Biochemist: The binder covers a surface made mostly of loops on our target, an SLBB domain-containing protein from Verrucomicrobiales.

The target sequence is MVGCSSVEDNFHLGKEKPGNNFLSNQVIETQHVAIIKGQVNYQRGVTFYKTLTLTDAIKRCSGFTEFADLENVQITRGKEILRYDFSEINENKDIILEPNDVVEVPFKNPNFQKNN

The starting minibinder is NLSYDEVVRELERIFREIGAPSSEESVRSLADAIMKSSRDLRRLLRAVRRALSYLHSEGYSEEERVSLIRERLQ

A model of the two together, with the target as the first chain:
Amino acid sequence: MVGCSSVEDNFHLGKEKPGNNFLSNQVIETQHVAIIKGQVNYQRGVTFYKTLTLTDAIKRCSGFTEFADLENVQITRGKEILRYDFSEINENKDIILEPNDVVEVPFKNPNFQKNN
Amino acid sequence: NLSYDEVVRELERIFREIGAPSSEESVRSLADAIMKSSRDLRRLLRAVRRALSYLHSEGYSEEERVSLIRERLQ
């Protein structure tokens, strides 16, 4: 890190430690995170540097549980709430997650329907 | 490989940790469904914990939580 003090374009000023080079002279690529919660086997933050698909994020959570509503996967992105039907996703049509996205996998067919 | 008694004890622990009310009837009812599922019971208990936590936080009654989980396991 010593001597690498560049602030390139300022849109990636946040820093988290990359890889295993703890005290290194790191060229820091901004590490991003998306939060995956709800009816997945392991709720977690999923870190990434370039692109993260919804499918890969769910795989990193060891997949959906039996209680997951795959038709109403919700992504909270800033002030927007987006909903996707995961069953319509395939290798040619996947969702690209953005930094700080919060993915929530709802419980299938709850008794109390909150919104349409 | 979990026995019925081990599943019951795990469910009691889950209810306690979540803070969700439970009766002996509810624990036994869920344990029966879990034992019949033909799934990996340790993973299934983790999934059941997740579901119970969600349903409790959403205000579902004890009876509703049990019913919804059993329906999904059949």
């Amino acid at each position: 890190m010593v001597g690498c003090s560049s602030v390139e374009d300022n849109f990636h000023l946040g820093k988290e430690k990359p890889g295993n080079n703890f005290l290194s002279n790191q060229v820091i690529e901004t590490q991003h995170v998306a939060i995956i919660k709800g009816q997945v086997n392991y709720q977690r933050g999923v870190t990434f540097y370039k692109t993260l698909t919804l499918t890969d994020a769910i795989k990193r959570c060891s997949g959906f549980t039996e209680f997951a509503d795959l038709e109403n996967v919700q992504i909270t992105r800033g002030k927007e709430i987006l909903r996707y039907d995961f069953s319509e996703i395939n290798e040619n049509k996947d969702i690209i997650l953005e930094p700080n996205d919060v993915v929530e996998v709802p419980f299938k067919n709850p008794n109390f329907q909150k919104n349409n | 490989n979990l026995s019925y008694d081990e599943v019951v004890r795990e469910l009691e622990r889950i209810f306690r940790e979540i803070g969700a009310p439970s009766s002996e009837e509810s624990v036994r009812s869920l344990a029966d469904a879990i034992m019949k599922s033909s799934r990996d019971l340790r993973r299934l208990l983790r999934a059941v914990r997740r579901a119970l936590s969600y349903l409790h936080s959403e205000g579902y009654s004890e009876e509703e939580r049990v019913s919804l989980i059993r329906e999904r396991l059949q």

How does it sit there?

Structural biologist: Its third and fourth helices lie against the target's Asn41 to Gln43, Thr65 to Phe67, and the loop around Phe107. All structures and binding outcomes here are computed, not measured. Each trial is compared with the best design so far, the reference.

Biochemist: Which direction does binding move with Tyr54Leu in the binder?

Structural biologist: Sharply downward, by prediction. Tyr54, on helix 3, rests against the target's Phe107, and with leucine no reliable complex emerges. Leucine is hydrophobic too, so the broad aromatic ring may be what matters.

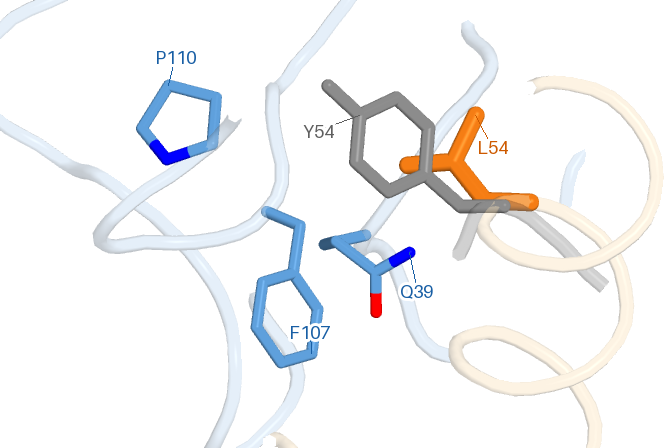
Tyr54Leu near the target's Gln39, Phe107 and Pro110, with the old side chain gray, the new one orange and target residues blue. Throughout, dashed lines are the polar contacts of just the one model drawn; the discussion ignores those that don't recur across predictions.

Biochemist: Would Ala47Pro be considered an affinity-maturing swap?

Structural biologist: No, it erodes predicted affinity. Proline keeps alanine's contacts with the target's Thr65 and Phe67, and new contacts appear elsewhere, but binder Arg43 loses its hold on Asn41 and Glu66. Proline lacks a backbone NH and may distort helix 3.

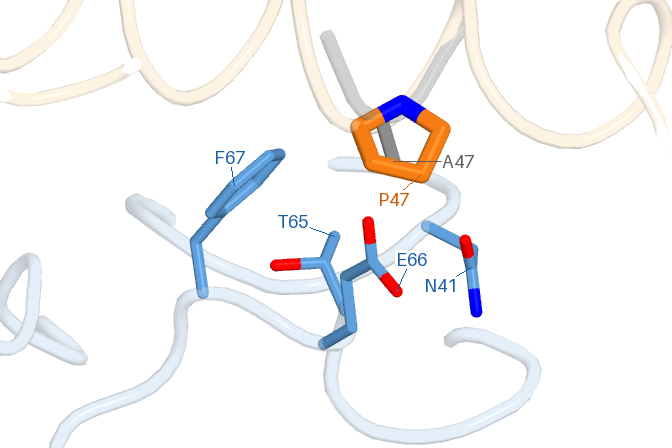
Ala47Pro near the target's Asn41, Thr65, Glu66 and Phe67.

Biochemist: Is the Ala51Trp variant predicted to be the better binder?

Structural biologist: No, far worse. Ala51 nestles against the target's Phe67 and Phe107, and the tryptophan variant has no trustworthy placement. There is probably too little room for an indole.

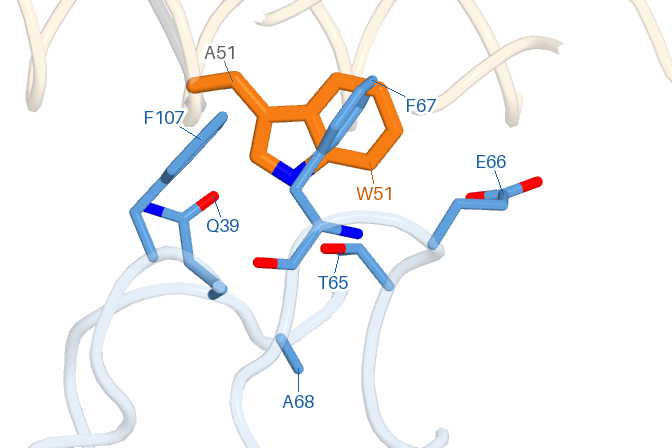
Ala51Trp laid onto the reference's pose, near the target's Gln39, Phe67 and Phe107.

Biochemist: If Arg43Tyr/Ala51Val were made, would binding suffer?

Structural biologist: Yes, badly, in the prediction, and the binding mode becomes uncertain. Arg43, on helix 3, hydrogen-bonds to the target's Asn41 and forms a salt bridge with Glu66. Tyrosine removes that charge, while valine adds bulk beside the phenylalanines. Either could be responsible.

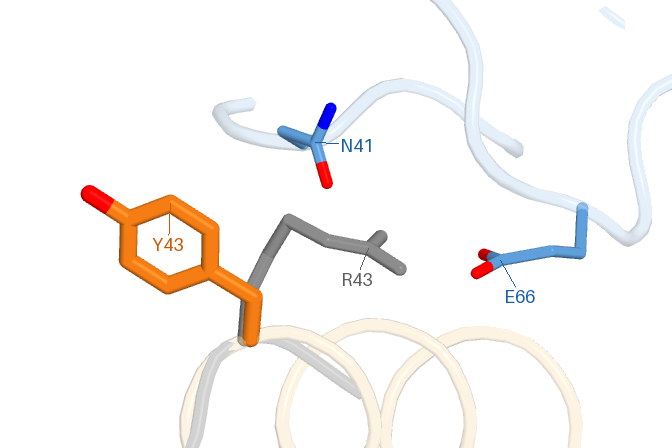
Arg43Tyr laid onto the reference's pose, near the target's Asn41 and Glu66.

Biochemist: Should I expect Arg43Met to leave binding intact, or change it?

Structural biologist: Expect a change for the worse. Methionine touches the target's Asn41 and Tyr42 but makes neither the hydrogen bond nor the salt bridge. A long side chain apparently needs arginine's charged tip here.

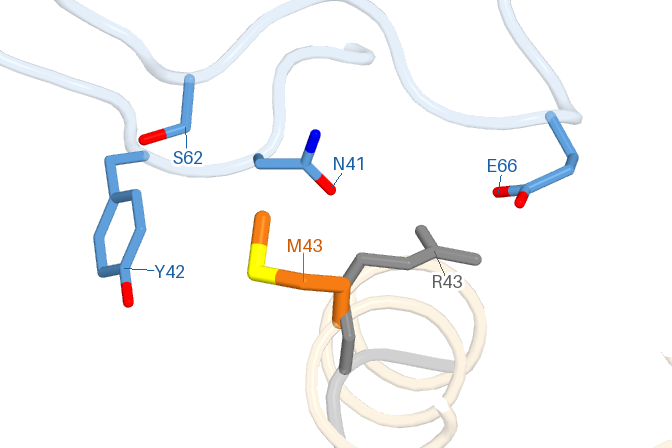
Arg43Met near the target's Asn41, Tyr42 and Glu66.

Biochemist: Where does Tyr54Leu/Arg72Glu take binding?

Structural biologist: Far downward, as modelled, with no dependable arrangement. Arg72, on helix 4, lies against the target's Phe67 and Lys108. Tyr54Leu was already very damaging alone, so this trial says little about the glutamate.

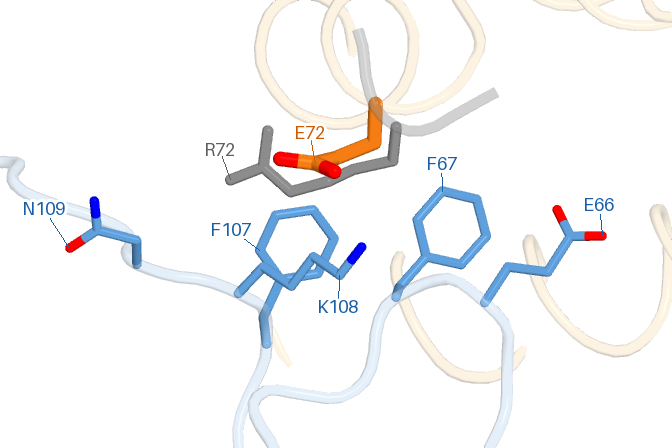
Arg72Glu near the target's Glu66, Phe67, Phe107 and Lys108.

Biochemist: Would Arg72Asp alone mature affinity?

Structural biologist: No, predicted affinity falls steeply, and the binder finds no convincing position. Aspartate is probably too short to replace arginine against the target's Phe67 and Lys108, and its negative charge may sit poorly near Glu66.

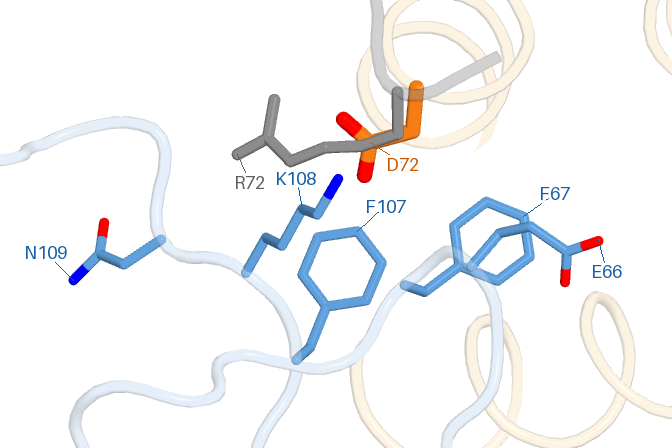
Arg72Asp near the target's Glu66, Phe67, Phe107 and Lys108.

Biochemist: Is Arg46Ser predicted to bind better?

Structural biologist: No, comparably. Arg46, on helix 3, leans on the target's Tyr42, while serine makes no lasting contact. That interaction seems dispensable, and the reference stays.

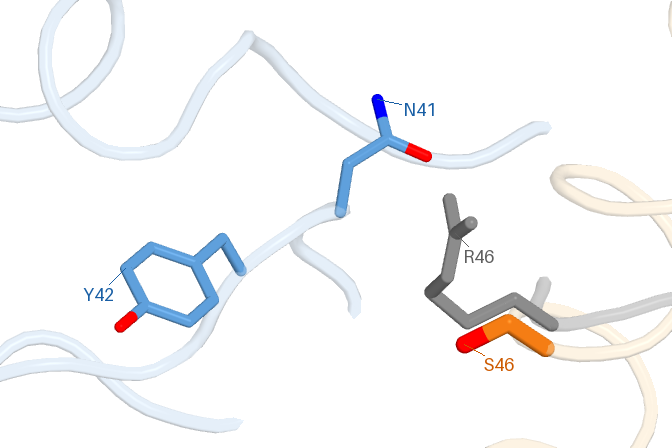
Arg46Ser near the target's Asn41 and Tyr42.

Biochemist: Would binding suffer with Arg50Asn?

Structural biologist: No, it is predicted to improve. On helix 3, arginine hydrogen-bonded to the target's Asn41 backbone and touched Gln43. Asparagine keeps the Gln43 contact and hydrogen-bonds to Gln43, to the Val40 backbone and, through its own backbone, to Gln39. Binder Ile69 also reaches Phe107. A short amide that both donates and accepts hydrogen bonds seems to fit this polar loop more closely. This becomes the reference.

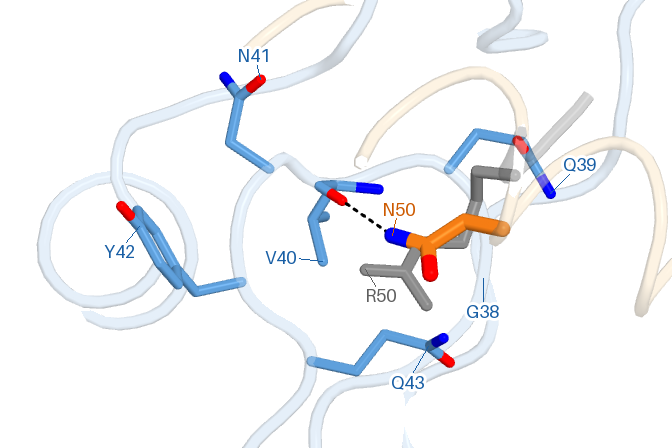
Arg50Asn near the target's Gln39, Val40, Asn41 and Gln43.

Biochemist: Should I expect Arg46Glu/Leu73Pro to change binding?

Structural biologist: Yes, expect it to be much worse, with no credible complex. In this reference, Arg46 hydrogen-bonds to the target's Tyr42 and Leu73 touches Phe67. Since serine was tolerated at 46, I suspect proline disturbs the end of helix 4, but the glutamate's charge could also contribute.

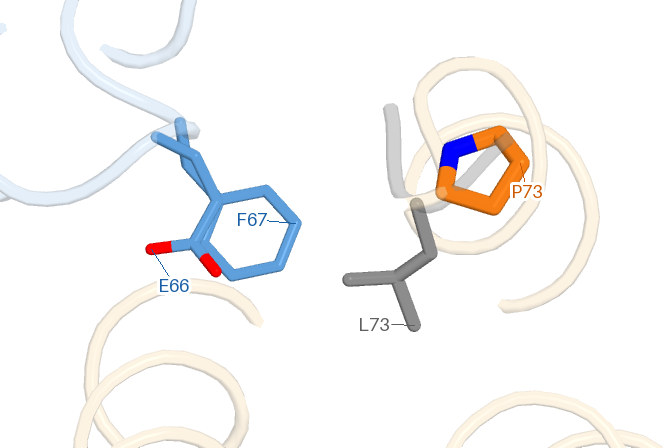
Leu73Pro laid onto the reference's pose, near the target's Glu66 and Phe67.

Biochemist: Which way does binding go with Tyr54Asn?

Structural biologist: Steeply downward, the prediction says. Asparagine trades tyrosine's contact with the target's Pro106 and Phe107 for a hydrogen bond to the Phe107 backbone. Binder Arg43 also loses its Glu66 salt bridge, and Ala51 its backbone hydrogen bond to Gln39. Together with leucine, this suggests the position needs its ring.

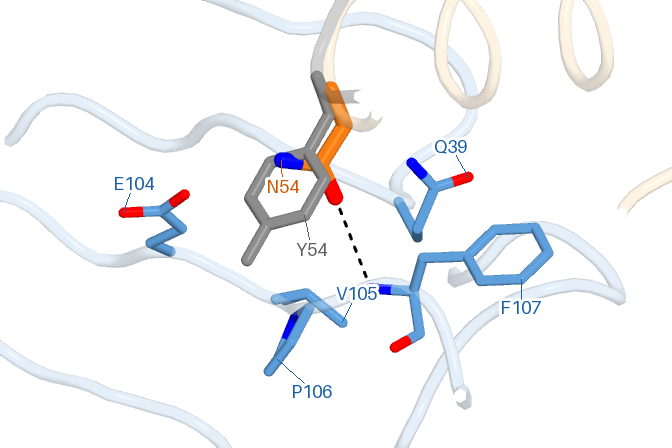
Tyr54Asn near the target's Gln39, Pro106 and Phe107.

Biochemist: Would Val48Trp/Ala51Asn count as affinity-maturing?

Structural biologist: No, it severely erodes computed affinity and leaves the docking unresolved. Both helix 3 residues touch the target's Phe67, and Ala51 also meets Phe107. Enlarging them probably crowds those rings, though the two effects cannot be separated.

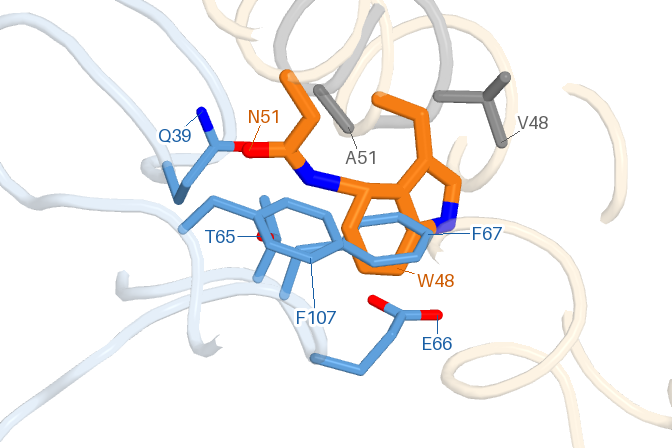
Val48Trp/Ala51Asn laid onto the reference's pose, near the target's Gln39, Phe67 and Phe107.

Biochemist: Is Ser57Arg/Glu71Lys predicted to be the better binder?

Structural biologist: Yes, predicted better. Neither original residue consistently reached the target. Arg57, on helix 3, forms a salt bridge with the target's Glu104, despite the like charge of Lys37 nearby. Lys71, on helix 4, lies along Pro110 and hydrogen-bonds to Asn111. Binder Tyr54 gains contact with Glu104, while Tyr60 loses a hydrogen bond to Asn109. The longer side chains seem to widen the interface, but neither can be credited alone. Both join Asn50 in the reference.

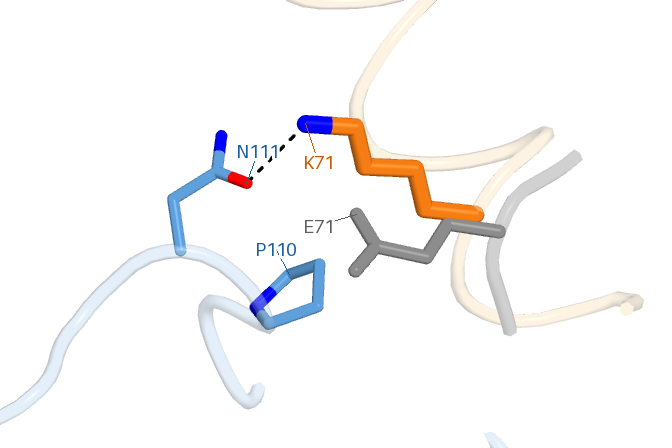
Glu71Lys near the target's Pro110 and Asn111.

Biochemist: If Leu55Phe were made, would binding suffer?

Structural biologist: Yes, the predicted loss is large. Like leucine, phenylalanine meets the target's Phe107 from helix 3, and binder Arg72 gains hydrogen bonds to the target backbone. But Arg43 loses its hydrogen bond to Asn41, Ala51 its bond to Gln39, and Leu44 its contact with Phe67. The larger ring may shift the helix.

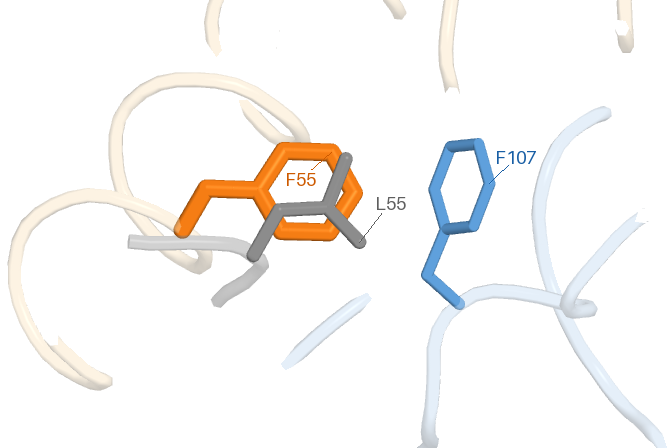
Leu55Phe beside the target's Phe107.

Biochemist: Should I expect Leu55Val to leave binding intact?

Structural biologist: No, expect it to worsen, though less drastically. Valine still touches the target's Phe107, but binder Leu44 leaves Phe67, and Arg72 leaves Phe107 and Pro110. With larger and smaller residues both losing ground, leucine's size and shape appear to suit the space.

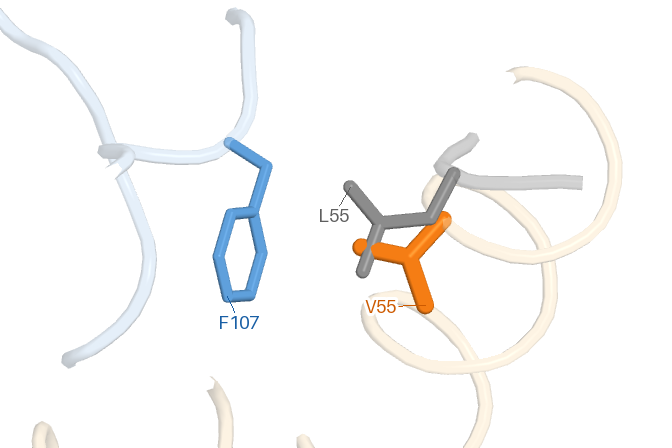
Leu55Val beside the target's Phe107.

Biochemist: Which direction does binding move with Pro21Arg?

Structural biologist: Nowhere; the prediction stays about flat. Neither residue in this binder loop engages the target steadily. Binder Tyr60 regains its hydrogen bond to Asn109 without clear benefit, so the reference stands.

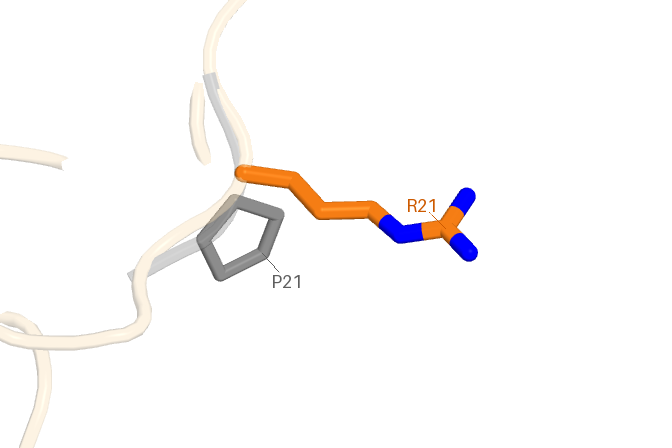
Pro21Arg, with no target residue close enough to be drawn.

Biochemist: Which design is best overall?

Structural biologist: Arg50Asn/Ser57Arg/Glu71Lys, predicted to bind far better than the start, with a confidently modelled interface.

Its sequence is NLSYDEVVRELERIFREIGAPSSEESVRSLADAIMKSSRDLRRLLRAVRNALSYLHREGYSEEERVSLIRKRLQ

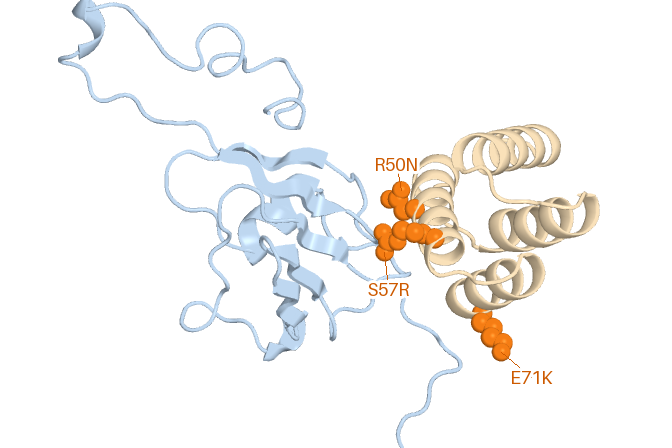
The final complex, with the target pale blue, the binder pale orange and the side chains changed from the start as orange spheres.

Biochemist: So what does this target want from a binder?

Structural biologist: The predictions favor a snug hydrophobic face over the target's Phe67 and Phe107: small Ala47 and Ala51, aromatic Tyr54 and medium-sized Leu55, supported by Leu44, Val48, Leu68, Ile69, Leu73 and the long side chain of Arg72.

Around that face, they favor Arg43 pairing with the target's Asn41 and Glu66, and a short amide at 50 for the Gln39 to Gln43 loop. Arg57 and Lys71, tested only together, extend the binder's reach to Glu104, Pro110 and Asn111. Serine at 46 and arginine at 21 make little difference.

They disfavor bulk at 51, proline at 47, losing the charge at 43 or the ring at 54, resizing Leu55, and a short acidic side chain at 72.